# Substitutions in a minibinder against a flavin reductase like protein

The target was a flavin reductase like protein from Enterobacteriaceae.

Target sequence: MLWSLRKQSWYAQHFLEADAFAINVLSGHQHQVSDIFASAGSDKFHRVDHRVSGYKLPLIDGALAHLECKMWRQVDGGDHWIFIGEVVDSLHTEGEPLIFFNGRYATTAGLSIPA

Starting minibinder sequence: GYRLYVYVALYAENGAALLVLITVLDGFLVVFVIEREGDTFDLTATVVSEKGQIAVVSVTVPRRPGESDAEARDRAIREALRRIREIQERFRRQ

The two are predicted to dock like this:
Amino acid sequence: MLWSLRKQSWYAQHFLEADAFAINVLSGHQHQVSDIFASAGSDKFHRVDHRVSGYKLPLIDGALAHLECKMWRQVDGGDHWIFIGEVVDSLHTEGEPLIFFNGRYATTAGLSIPA
Amino acid sequence: GYRLYVYVALYAENGAALLVLITVLDGFLVVFVIEREGDTFDLTATVVSEKGQIAVVSVTVPRRPGESDAEARDRAIREALRRIREIQERFRRQ
């Protein structure tokens, strides 16, 4: 799992110090969780129902999938950091992901797919 | 046609939390990290080709009067997509 932050990001130091991170694929009914994570507040842990895994990672309750990653590399990209995680555990359930489509929250069931 | 972006909550053991959007665009993996600072949205896109070439682009957009957070994010994504198309062209020439 690979992603980046600008070095000026408020979160950059937090992730440089992290040993692990979880990827929580949100379910189609979890637009409120997305709104909380998009907000500027620091109280996200107490606003979102979760459990703590054996890797000490927050796993969001009701999420479609969880990917648990150990931090493998942090690459200096000049004006940004690139973070690379090794997936060490995964779990998924049946359901539809929360998606962004035409500027709106949607689910795969809400899309027009010819039969 | 349509572009589908999957919402992902990225959560570290020390409590750091980010909203992420993931898509595949013409065979390229694209990962958007979305941050908000006051009335601006910062979007950092990591672009990965099928051969494993990596590029990063950053876009900052101010929220417009009357614009929702989702609309501002959509505008930031559209701006980033122009930059990503240039990267895709460059990678294809290599």

All structures were modelled, and whether a change helped or hurt binding was computed, with no confirmation by experiment.

## I34V

The first variant shortened binder I34, a third-strand residue with no stable target contact. It scored level with the starting design, which remained the template, the best design so far and the basis for the next substitution. Valine made no lasting contact either, although a salt bridge appeared between binder E37 and target R6. Both side chains suit a strand, probably making the exchange easy to accommodate.

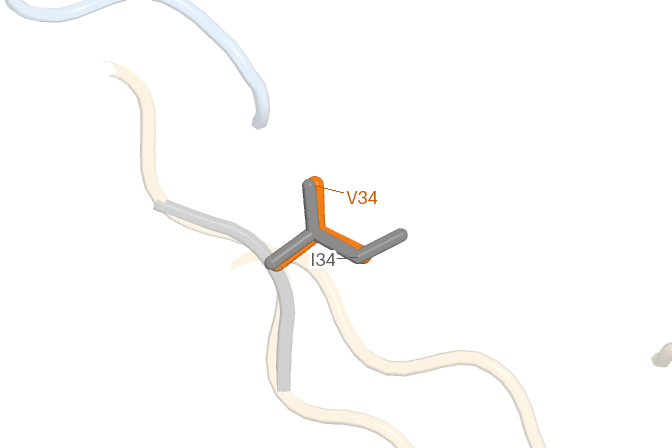
Binder I34V, with the old side chain gray and the new one orange; target residues, blue in the close-ups, are too distant to be drawn here. Only one of the repeated predictions is pictured each time, with dashes for its possible hydrogen bonds; the text counts only contacts that most of the models share.

## L21D

Binder L21, in the second strand, only grazed target F100 before its replacement by aspartate. The substitution was predicted to be harmless but was not kept. D21 had no persistent partner, and nearby contacts shifted, with binder A70 reaching F100. The leucine's marginal contact apparently contributed little.

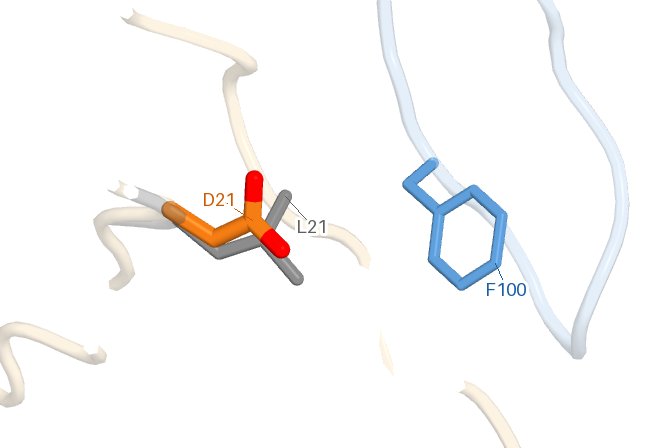
Binder L21D beside target F100.

## R78Q

R78Q removed a positive charge from the binder's helix, at a position that did not consistently touch the target. The calculation favored neither version, so the template stood. Glutamine also stayed clear of the target, which probably explains the indifference.

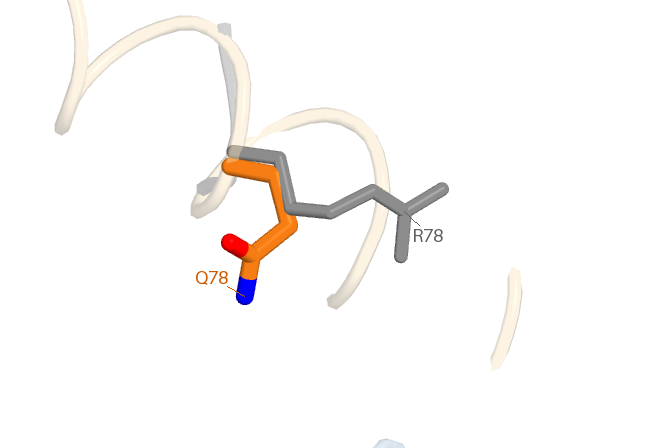
Binder R78Q, with no target residue near enough to be drawn.

## Y11T

Binder Y11, in the first strand, was replaced by threonine. The tyrosine had paired its backbone with target A22, lain against target F37, F45, P58 and I60, and hydrogen-bonded to the F45 backbone.

This variant scored above the template and replaced it. T11 kept the backbone pairing and the same hydrophobic neighbors, and traded the F45 hydrogen bond for bonds to target N24 and the P58 backbone. Binder A17 also reached F45. The site may suit a compact, strand-favoring residue whose hydroxyl finds partners close to the main chain better than it suits a long aromatic one.

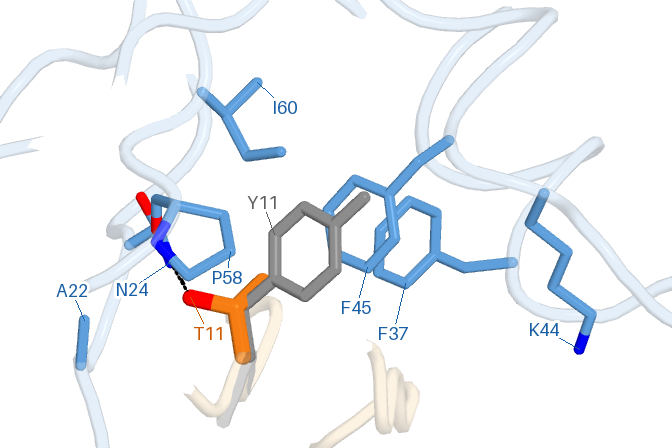
Binder Y11T among target A22, N24, F37, K44, F45, P58 and I60.

## S58T

S58T added a methyl group to a serine in the binder's fifth strand that rested against target R6. By the score it was equivalent to the template, and it was set aside. Threonine still touched R6, while neighboring binder T60 lost its hydrogen bond to that arginine. Either small hydroxyl residue seemed adequate here.

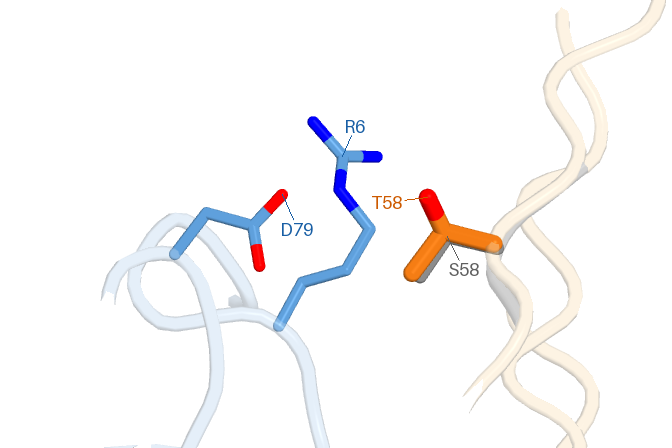
Binder S58T with target R6 and D79.

## D74E

Binder D74, a helix residue lying against target F100, was lengthened to glutamate. No change in binding was predicted, and aspartate was retained. E74 touched both F100 and target G103, but it formed no salt bridge or hydrogen bond with the target, so its longer reach presumably offered little.

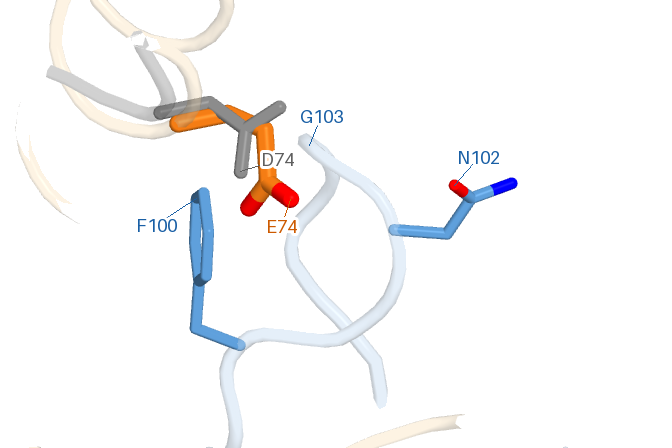
Binder D74E near target F100, N102 and G103.

## V48A

In the binder's fourth strand, V48 made glancing contact with target L2 and was trimmed to alanine. The variant scored on a par with the template and was not adopted. Alanine brushed L2 in the same way, suggesting that this position lay at the margin of the interface.

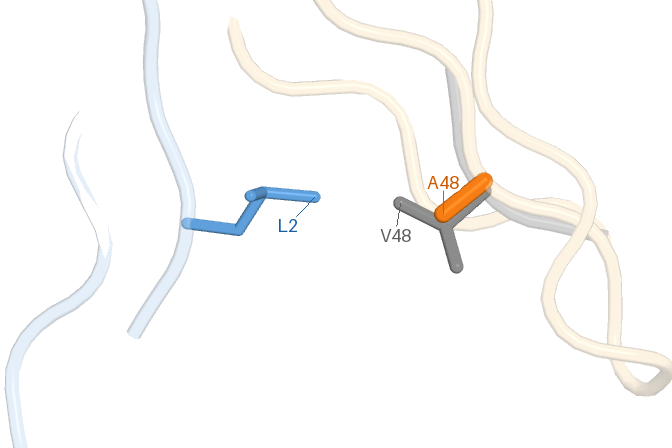
Binder V48A next to target L2.

## A12F

A12F placed an aromatic ring in the binder's first strand, where alanine had touched target F15. The calculation was indifferent, and the template kept its alanine. The new ring reached target W3, F15, A18 and F21, but other contacts disappeared, including those of binder T11 with target F37 and binder L18 with target Y11. The added packing may have been offset by disturbance to its neighbors.

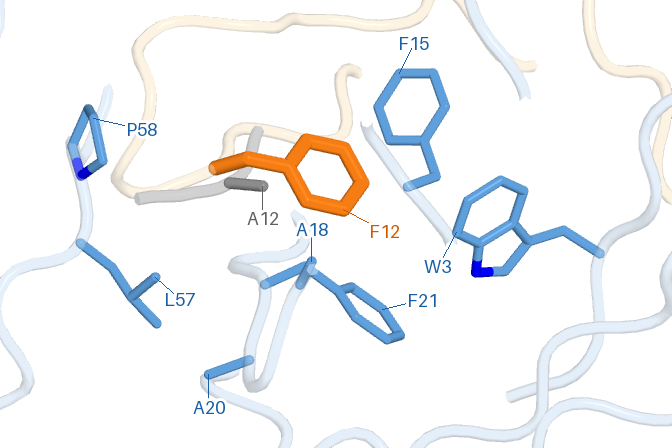
Binder A12F among target W3, F15, A18, A20, F21, L57 and P58.

## L19K

Binder L19, in the second strand, sat against S34, F37 and A38 of a target helix and was changed to lysine. The substitution was predicted to be harmful and was discarded. K19 retained only the contact with A38, and binder Y7 lost its packing against target L26 and S34. A flexible, charged side chain was probably a poor cover for this largely nonpolar patch, where it found no acidic partner.

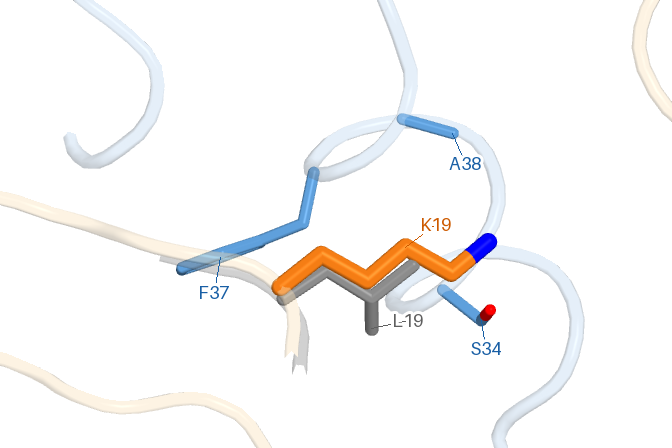
Binder L19K facing target S34, F37 and A38.

## Y7N

Asparagine was substituted for binder Y7 in the first strand. The tyrosine had formed backbone hydrogen bonds with target L26 and L98, and had contacted these residues along with target S34, I99, F100 and Y105.

The variant was superior by the score and became the template, now carrying Y7N/Y11T. N7 preserved the backbone bonds and the packing against both leucines, and added hydrogen bonds to S34 and the L98 backbone. Elsewhere, binder V8 reached target V25, and the backbone of binder A17 bonded to target K44. Well-placed polar bonds from a short amide were apparently worth more here than the ring's broader contact.

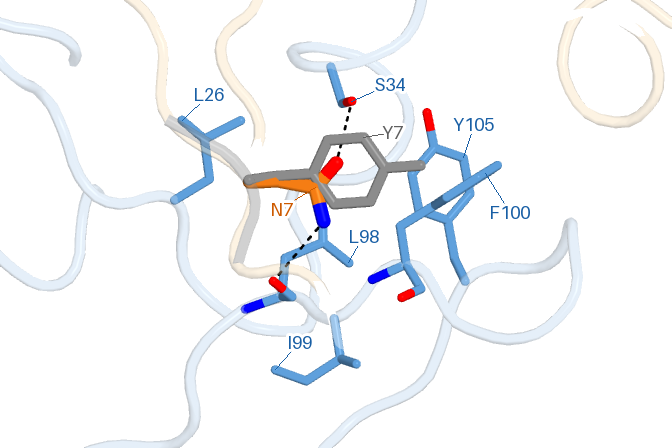
Binder Y7N among target L26, S34, L98, I99, F100 and Y105.

## A70N

A70N introduced an amide into the binder's helix, where alanine lay against target F100. Its predicted effect was neutral, leaving the template unchanged. Asparagine maintained that contact without gaining a hydrogen bond to the target, and a backbone bond between binder L19 and target F37 was lost. The position seemed to have room for a polar group but little use for one.

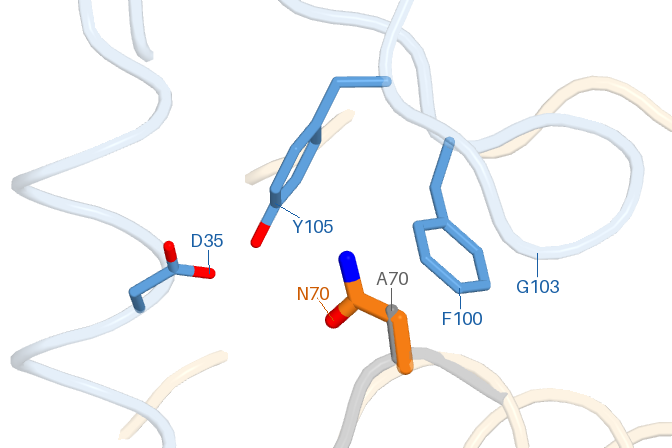
Binder A70N near target D35, F100, G103 and Y105.

## Y2N

Binder Y2, in the N-terminal loop, touched target F101 and N102 and was exchanged for asparagine. The two designs scored alike, and tyrosine stayed. N2 still met F101 but no longer reached N102, implying that neither the ring nor the N102 contact was essential.

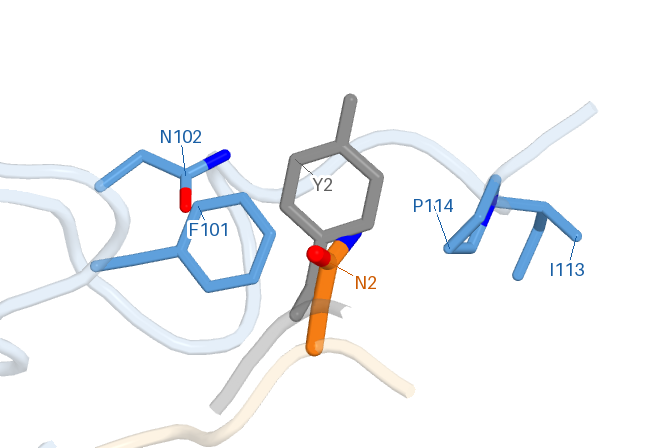
Binder Y2N with target F101, N102, I113 and P114.

## L18Q

Glutamine replaced binder L18, a second-strand residue nestled against target L5, Y11 and F15. The calculation disfavored this variant, and it was dropped. Q18 contacted target W3, L5 and F15 but not Y11, and the binder shifted on the target. At the N-terminus, binder Y2 and L4 left target F101, while binder R3 moved onto it. An amide with no hydrogen-bond partner on the target was probably ill suited to this hydrophobic cluster.

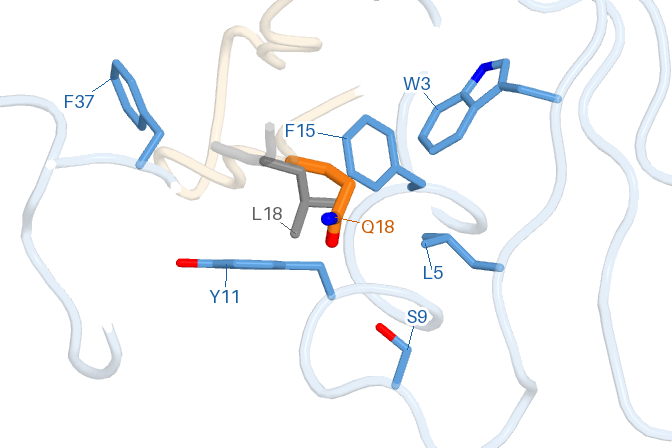
Binder L18Q among target W3, L5, S9, Y11, F15 and F37.

## N7L

N7L put a nonpolar side chain of similar size in place of binder N7, which paired with the backbones of target L26 and L98 and also hydrogen-bonded to target S34. The variant scored below the template, so asparagine was retained. L7 lost all of these bonds and lay instead against target I23 and V25. Binder L4 gave up its packing on target I99 and F101 and bonded to the F100 backbone, suggesting that the strand had slipped. Tyrosine and asparagine had both supported the original pairing, whereas leucine may have been drawn toward a more hydrophobic surface.

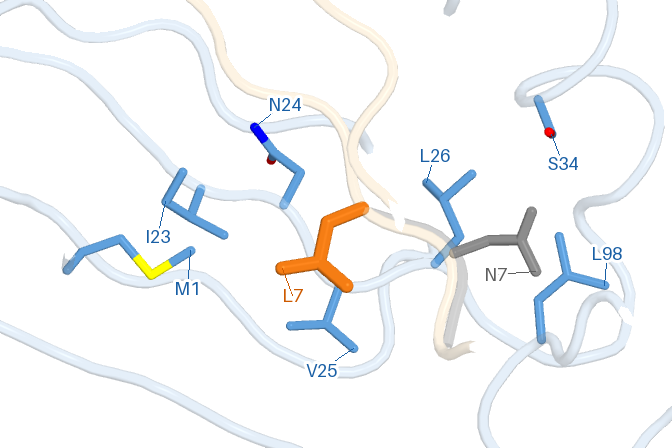
Binder N7L with target M1, I23, N24, V25, L26, S34 and L98.

## A17G

A17G removed the methyl group from a second-strand binder residue that touched target F37, K44 and F45 and bonded to K44 through its backbone. It was predicted to be harmless, though with no gain to justify keeping it. Glycine lost the packing but preserved the hydrogen bond, so the methyl group probably mattered little.

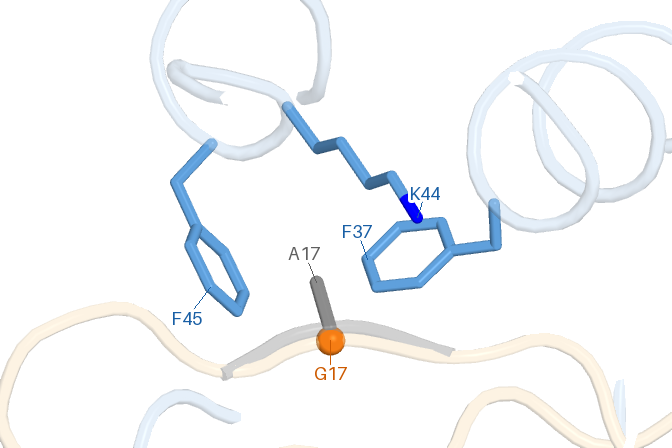
Binder A17G beside target F37, K44 and F45.

## Y2M

Methionine was tested in place of binder Y2, the loop residue resting on target F101 and N102. The score did not separate this variant from the template, which was retained. Like asparagine, methionine kept only the F101 contact. Aromatic, polar and aliphatic residues thus all appeared acceptable at this end of the chain.

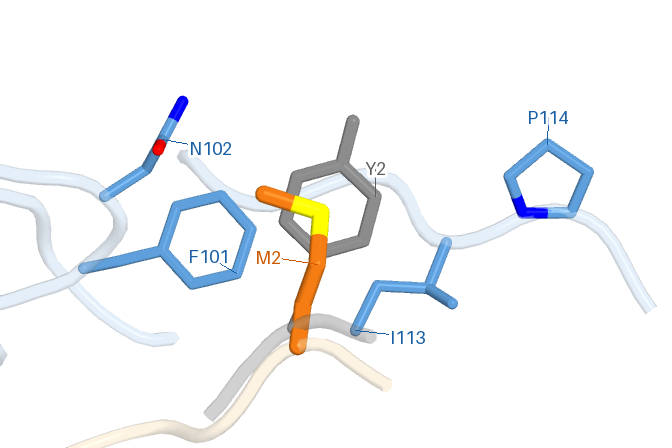
Binder Y2M near target F101, N102, I113 and P114.

## The final design and the target's preferences

The best design overall was Y7N/Y11T, which scored far above the starting minibinder and had a confidently predicted interface.

Final sequence: GYRLYVNVALTAENGAALLVLITVLDGFLVVFVIEREGDTFDLTATVVSEKGQIAVVSVTVPRRPGESDAEARDRAIREALRRIREIQERFRRQ

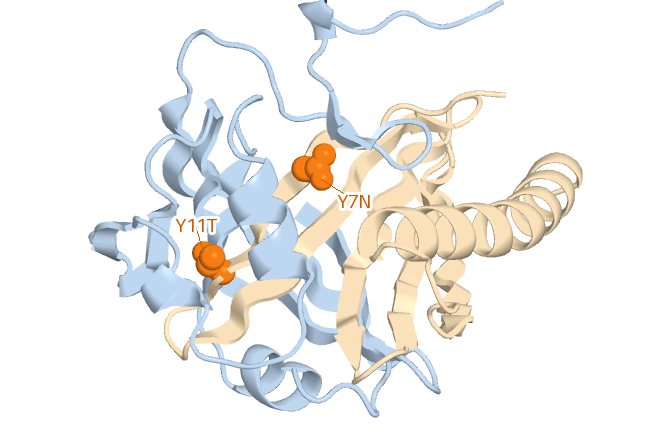
The final complex, with the target pale blue, the binder pale orange and the side chains that differ from the start shown as orange spheres.

The predictions favored a binder whose first strand paired with the target backbone, through binder Y5 with target F100, N7 with L26 and L98, A9 with N24, and T11 with A22. Along that strand, short polar side chains were preferred to tyrosine at positions 7 and 11: an amide that could bond to target S34 and L98, and a hydroxyl that could bond to target N24 and P58.

The second strand called for hydrophobic packing, with leucine at binder position 18 against target L5, Y11 and F15, and at position 19 against target F37 and A38. The final model also placed binder L10 against target W3, F15 and F21, and binder D42 in a salt bridge with target R6, although neither position was varied.

The calculations argued against glutamine at binder position 18, lysine at 19 and leucine at 7. The substitutions tested at positions 2, 12, 17, 21, 34, 48, 58, 70, 74 and 78 made little predicted difference, even where they enlarged the contact. Overall, the predictions favored intact backbone pairing, compact hydrogen-bonding residues beside the target's polar groups, and nonpolar residues over its hydrophobic patches.